# A nanobody against ribosomal protein eL27, side chain by side chain

The nanobody covers a largely nonpolar surface of eL27, a protein of the eukaryotic large ribosomal subunit. Strands supply methionine, leucine and proline side chains, while neighbouring loops and both ends of the chain add further hydrophobic residues and several basic ones. All structures and binding outcomes here are computed predictions, with no affinity measurement behind them.

Target sequence: MGKFMKPGKVVMVLAGRYAGRKAVIVKNIDDGTADRPYSHALVAGIDRYPRKVTAPMGKKKIAKRSKIKAFVKVYNYNHLMPTRYSVDIPLDKTVVNKDVFRDPALKSKARREAKVKFEERYKTGKNKWFFQKLRF

Starting nanobody: QWQLVESGGGLVQAGGSLRLSCTASGFAIRKVNMGWYRQTAGNEREWVAFIDREGWTVYADSVKGRFTISRDNAKNTVYLQMNSLKPEDTAVYYCAAINFVSRSLTTYWGQGTPVTVSS

Co-folded model of the target and the binder:
């Protein structure tokens, strides 16, 4: 069931507040847990996507446009669509884990870790598909 | 109005095969991701297979190697070839069209086609 839901896999969220957003699997839980007896995953995703930047822009404008709003959340696999894409963005798993949802301060730190790491990766120009807002 | 109509379900013995079809009207499937889900009584719909606009496919572990999703954009139809069927595959099978718009994700569902696999 969850061999495609490995850490680093890019997924699209299908339900809830973040429907239509892209996220990356941080931790897959294929066999469920006592409190969630179904396949589920912790994801870190992009709530607000960065704006396009160009070479003529000054540093201040580039920094402003490169800002990302991140989210962390647990989803049932049925609410995620796997994609062909994977990313190797190194999120600190001592900061971004399931235990953060018990404490708002830990959740905020997890969101900030994801935000920082996503912004760093975006500035390298790698993983462009992950940072593009989907358009149809 | 966007519509999806599934067909091809029925009763089959374990080890047998069925081919489900899902024909779309009101939109072109080439523009969206397509999928198959299934549902047993009392349970949430379970994803079975997806195919993206470029033909990339992914399968639930329970069906991998036995089921094949494909699309025919000219006929506006997506298929699920189901081989080596097991009683555990008994469910109502739903086709889904998953479209992303600028402010929301929209999923369109068919009415479902029942599949019964007898031992």

Numbering runs sequentially along each chain and follows no antibody scheme. In the starting model, the binder's CDR2 covers the target's M81 to R84 stretch, with binder D52 and E54 forming salt bridges to target R84. CDR3 lies over target M12, L14, A19, G20 and the C-terminal L134 and F136. Binder framework residues R45 and W47 make backbone hydrogen bonds to target N78.

## CDR2 and the first half of CDR3

Round 1 makes W56D in CDR2, and the modelled interaction gets weaker than in the starting design. The tryptophan lies against target P82, T83 and R84, whereas the aspartate variant cannot be placed reliably. An acid near an arginine might look attractive, but it probably cannot replace the broad surface that an indole offers to this stretch.

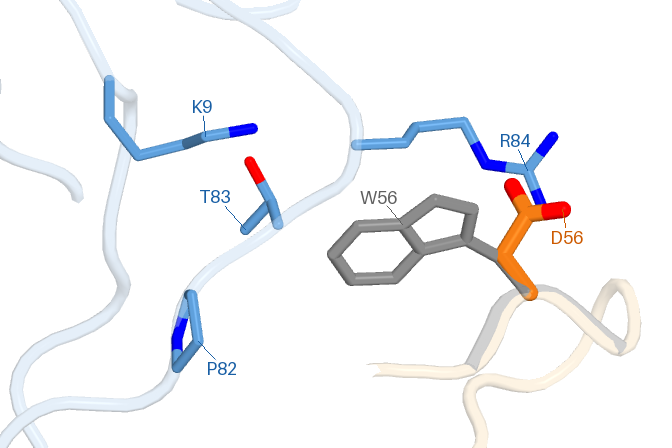
W56D near target P82, T83 and R84, with the variant laid onto the earlier design's pose, the old side chain gray, the new one orange and target residues blue. The close-ups each come from a single predicted structure, whose polar contacts are dashed; the description keeps to bonds found in a majority of the models.

In round 2, V101L in CDR3 gives a poorer predicted binder than the start. The valine only grazes target F136, and with leucine the model finds no dependable binding position. So slight an original contact does not explain why an extra carbon should matter.

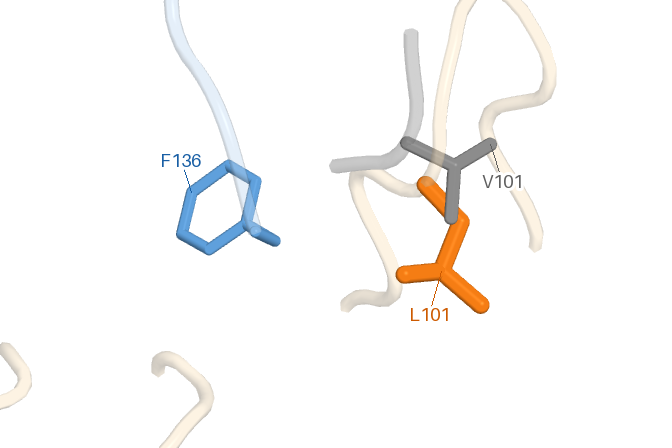
V101L beside target F136.

Round 3 tries W56H, which weakens the modelled interaction. The tryptophan's packing along target P82 to R84 gives way to an uncertain pose. Histidine is aromatic, but smaller and more polar. Taken with the aspartate result, this suggests that the site needs the size and hydrophobic face of tryptophan.

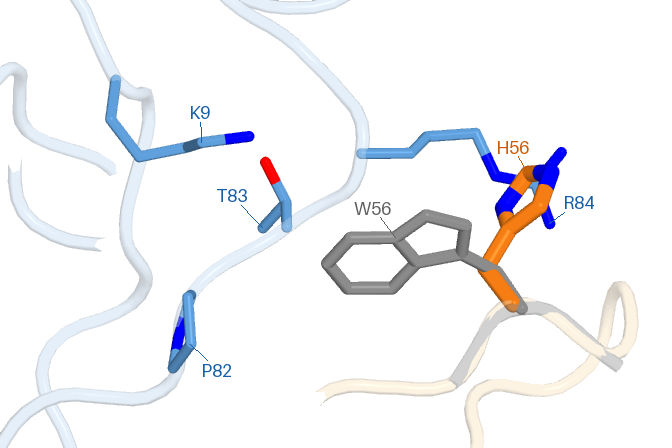
W56H laid onto the earlier design's pose, with target K9, P82, T83 and R84.

With I98P in round 4, the nanobody is a poorer predicted binder, and the start remains the best design so far. The isoleucine, at the base of CDR3, lightly brushes target L14 and M81; the proline variant has no well-defined placement. Proline removes a backbone NH and restricts the chain, so the cost may lie in the shape of the loop.

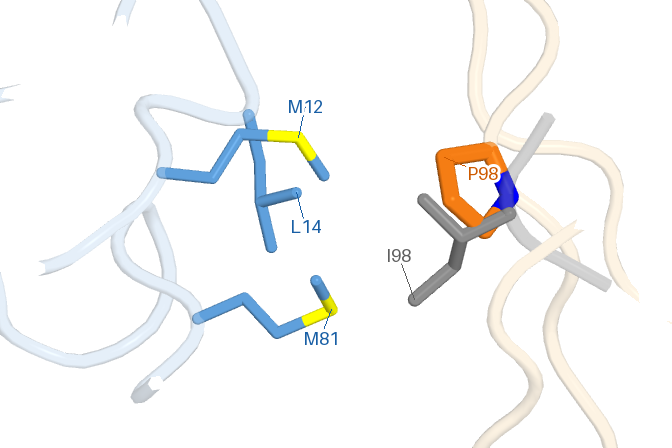
I98P with target M12, L14 and M81.

## The middle of CDR3 and the flank of CDR2

Round 5 introduces S102R in CDR3, and the modelled interaction gets stronger, making this the best design so far. Neither serine nor arginine keeps a steady contact with the target. Elsewhere, binder K64 comes to rest on target M1, while binder E44 loses its hydrogen bond to target H79 and binder R53 leaves target F136. These scattered shifts give no clear reason for the gain. The arginine is carried forward.

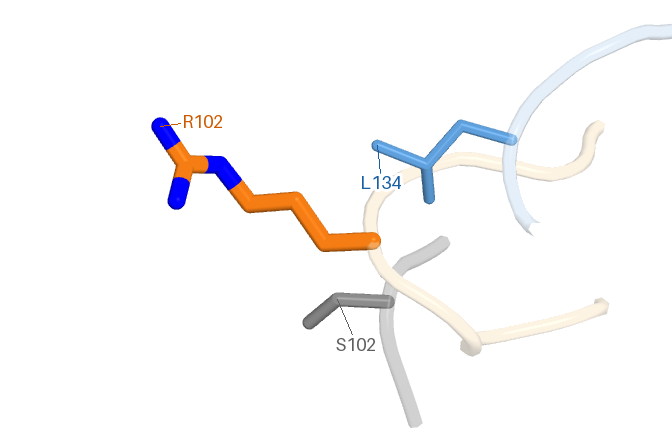
S102R with target L134.

Round 6 adds V58I in CDR2, and the result is a far poorer predicted binder than the S102R design. Valine sits against target F4 and P82, but with isoleucine no trustworthy pose emerges. Both side chains are hydrophobic and branched at the beta carbon, so the likeliest reading is that the extra carbon does not fit. Valine stays.

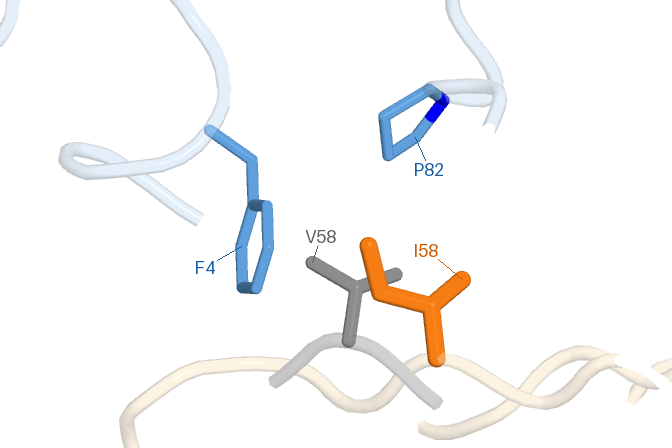
V58I beside target F4 and P82.

## CDR3 beside target L14, A19 and G20

L105V, in round 7, strengthens the modelled interaction and joins S102R in the best design so far. Leucine rests on target L14, A19 and G20, while valine keeps L14 and A19 and lets go of G20. Binder F100 now also reaches target L14 and M81, which suggests that the shorter side chain lets CDR3 settle more fully onto the nonpolar patch. The gain comes even though binder R103 moves close to target R21, another positive charge.

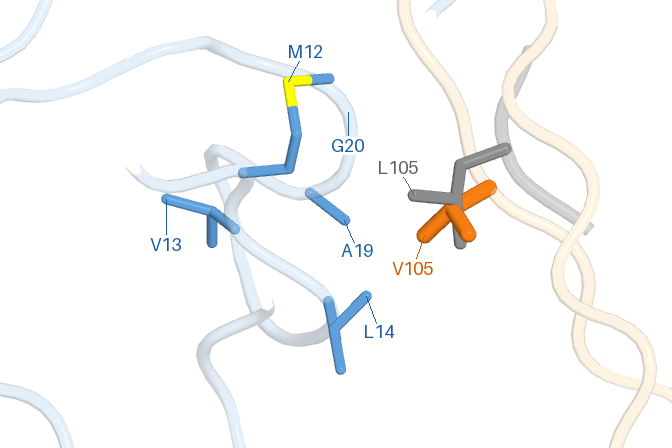
L105V among target M12, V13, L14, A19 and G20.

Round 8 tests V105F, and the modelled interaction gets much weaker. Valine's contacts with target L14 and A19 give way to a complex that cannot be modelled with confidence. A rigid phenyl ring is probably too bulky here, however well its hydrophobicity matches the surface, and the mutation is dropped.

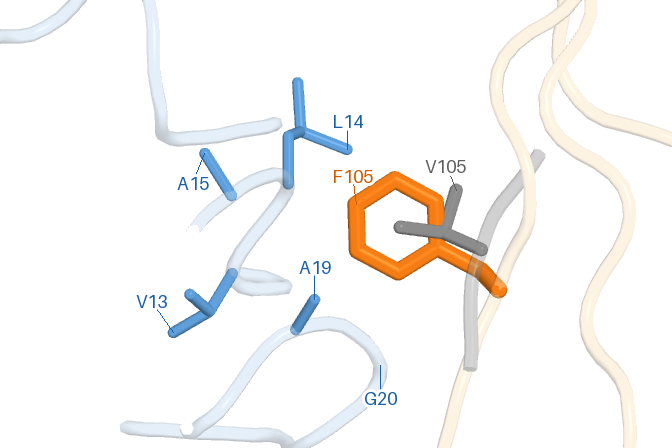
V105F with target V13, L14, A15, A19 and G20.

In round 9, S104G yields a better predicted binder, so the best design so far becomes S102R+S104G+L105V. Glycine, like the serine before it, only skims target A19 and G20. What changes is that binder R103 no longer sits close to target R21. Glycine permits backbone angles that other residues disfavor, and it may let the loop turn so that the two arginines stay apart.

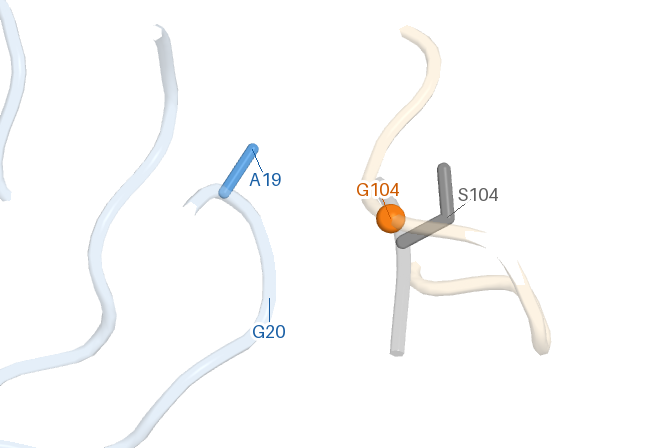
S104G next to target A19 and G20.

Round 10 makes V105L, producing a far poorer predicted binder. Leucine keeps valine's contacts with target L14 and A19 and regains G20, so touching more of the target is no guarantee of a better fit. Leucine trails valine with either serine or glycine next door, and phenylalanine trails it too, all of which points to limited room. Valine is retained.

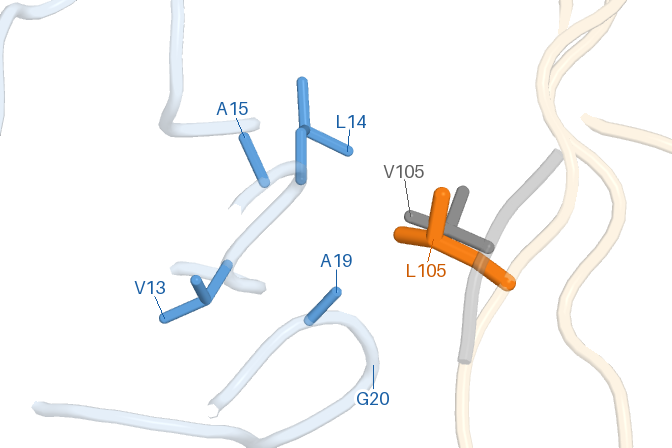
V105L with target V13, L14, A15, A19 and G20.

The modelled interaction gets stronger with T107I in round 11, and the mutation enters the best design so far. Threonine, near the end of CDR3, has no lasting contact with the target, whereas isoleucine just reaches target L14. Trading a hydroxyl for hydrocarbon may extend the nonpolar edge of the interface, although so light a touch is only a partial explanation.

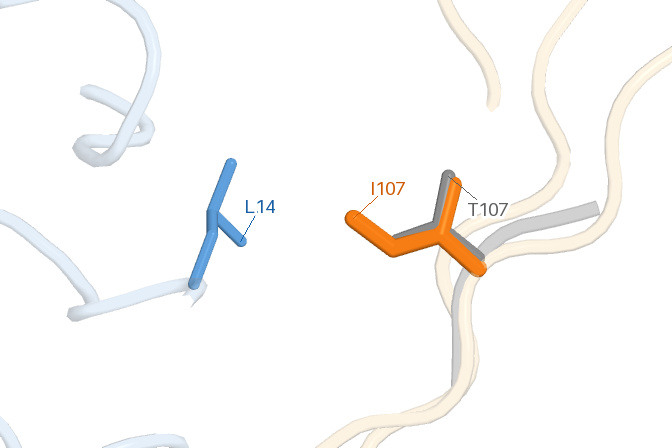
T107I near target L14.

Round 12 brings G104I, and the modelled interaction weakens sharply. Glycine's glancing contact with target A19 and G20 disappears, and isoleucine finds no stable partner. Binder F100 picks up target F136, but binder R103 now lies near both R21 and K133 of the target. As with serine, a side chain here appears to push the loop toward charge repulsion, so glycine is kept.

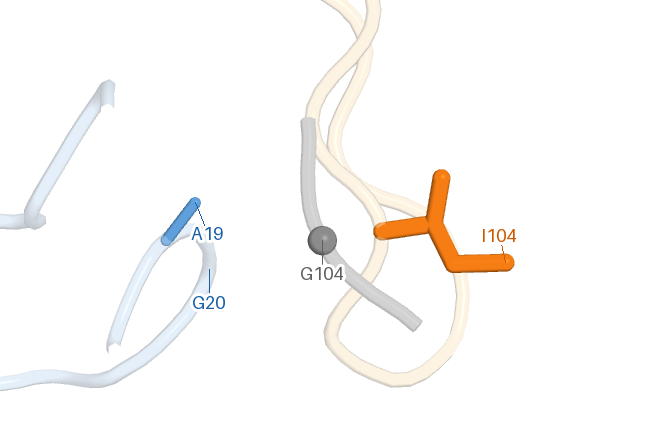
G104I next to target A19 and G20.

## The surface around target M12, M81 and P82

In round 13, F50V in CDR2 makes a much poorer predicted binder. The phenylalanine spans target M81 and P82, while valine reaches only M81. Binder W47 gains a contact with target P82, evidently without making up the difference. Aromatic rings pack well against both methionine and proline, and valine is probably too short to bridge them.

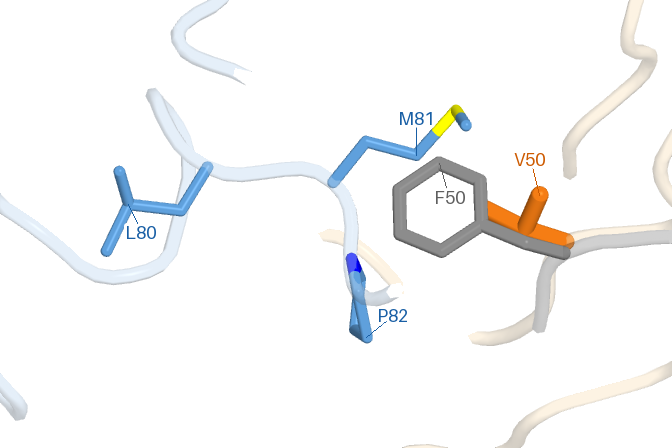
F50V with target L80, M81 and P82.

Round 14 places F100E in CDR3, and the modelled interaction gets weaker. In the best design so far, the ring nestles among target M12, L14, G20, M81 and L134. Glutamate keeps M12 and L134 and adds F136, but loses the rest, while binder V105 gains target M12. Its methylenes can do some packing, though a carboxylate is likely a poor match for such nonpolar surroundings.

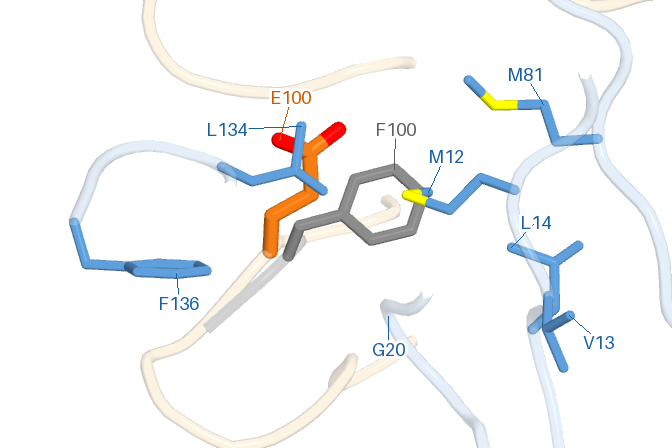
F100E among target M12, L14, G20, M81, L134 and F136.

F100D follows in round 15 and is a far poorer predicted binder than the best design so far. Of the ring's target partners, aspartate retains only M12, and it also touches target F136. It carries glutamate's charge on a shorter chain with less hydrocarbon to offer, which plausibly accounts for the larger loss. Binder F50 and F100 both remain.

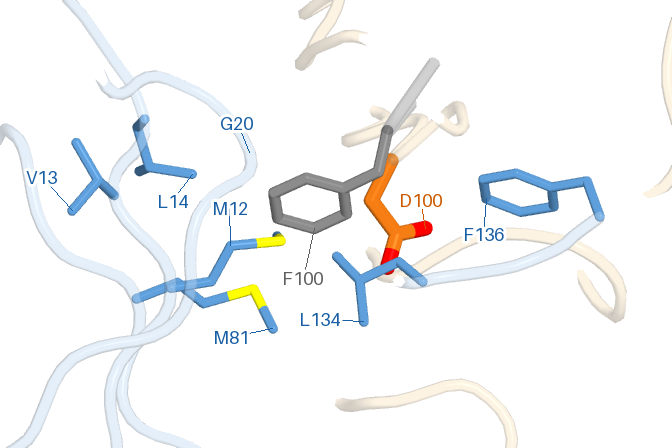
F100D among target M12, L14, G20, M81, L134 and F136.

Round 16 makes V58P in CDR2; the modelled interaction gets stronger, and the mutation is kept. Proline lies against target F4 and P82, just as valine does. The new contacts are in the framework, where binder W47 meets target M5 and binder K64 hydrogen-bonds to the backbone of target G2. The compact ring may fit where isoleucine does not, while seating the framework against the target's N terminus.

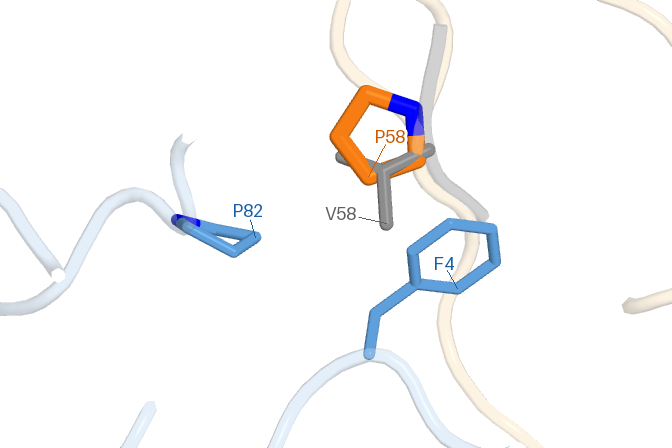
V58P beside target F4 and P82.

## The interface as a whole

The best design overall is V58P+S102R+S104G+L105V+T107I. It is a far better predicted binder than the start, and its interface is modelled with confidence.

Its sequence: QWQLVESGGGLVQAGGSLRLSCTASGFAIRKVNMGWYRQTAGNEREWVAFIDREGWTPYADSVKGRFTISRDNAKNTVYLQMNSLKPEDTAVYYCAAINFVRRGVTIYWGQGTPVTVSS

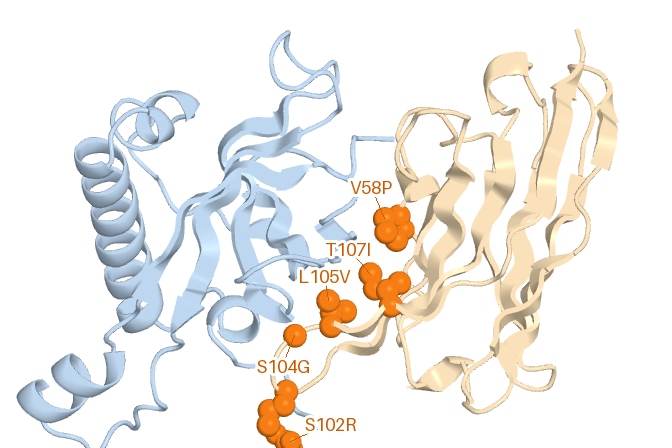
The whole final complex, with the target pale blue, the binder pale orange and the side chains that differ from the start as orange spheres.

The predictions favor large aromatic side chains at the core of this interface: binder F50 across target M81 and P82, binder W56 along target P82 to R84, and binder F100 in the patch around target M12 and L14. The salt bridge from binder D52 to target R84 and the framework hydrogen bonds to target N78 persist in the final model, although no mutation tests them.

Around that core, the predictions favor compact binder residues: proline at 58, glycine at 104 and valine at 105. They also prefer isoleucine to threonine at 107, and arginine to serine at 102 for reasons the contacts leave open. They argue against smaller or acidic replacements for the aromatics, proline at 98, leucine at 101, added bulk at 58, 104 or 105, and probably any loop shape that brings binder R103 near the target's basic residues.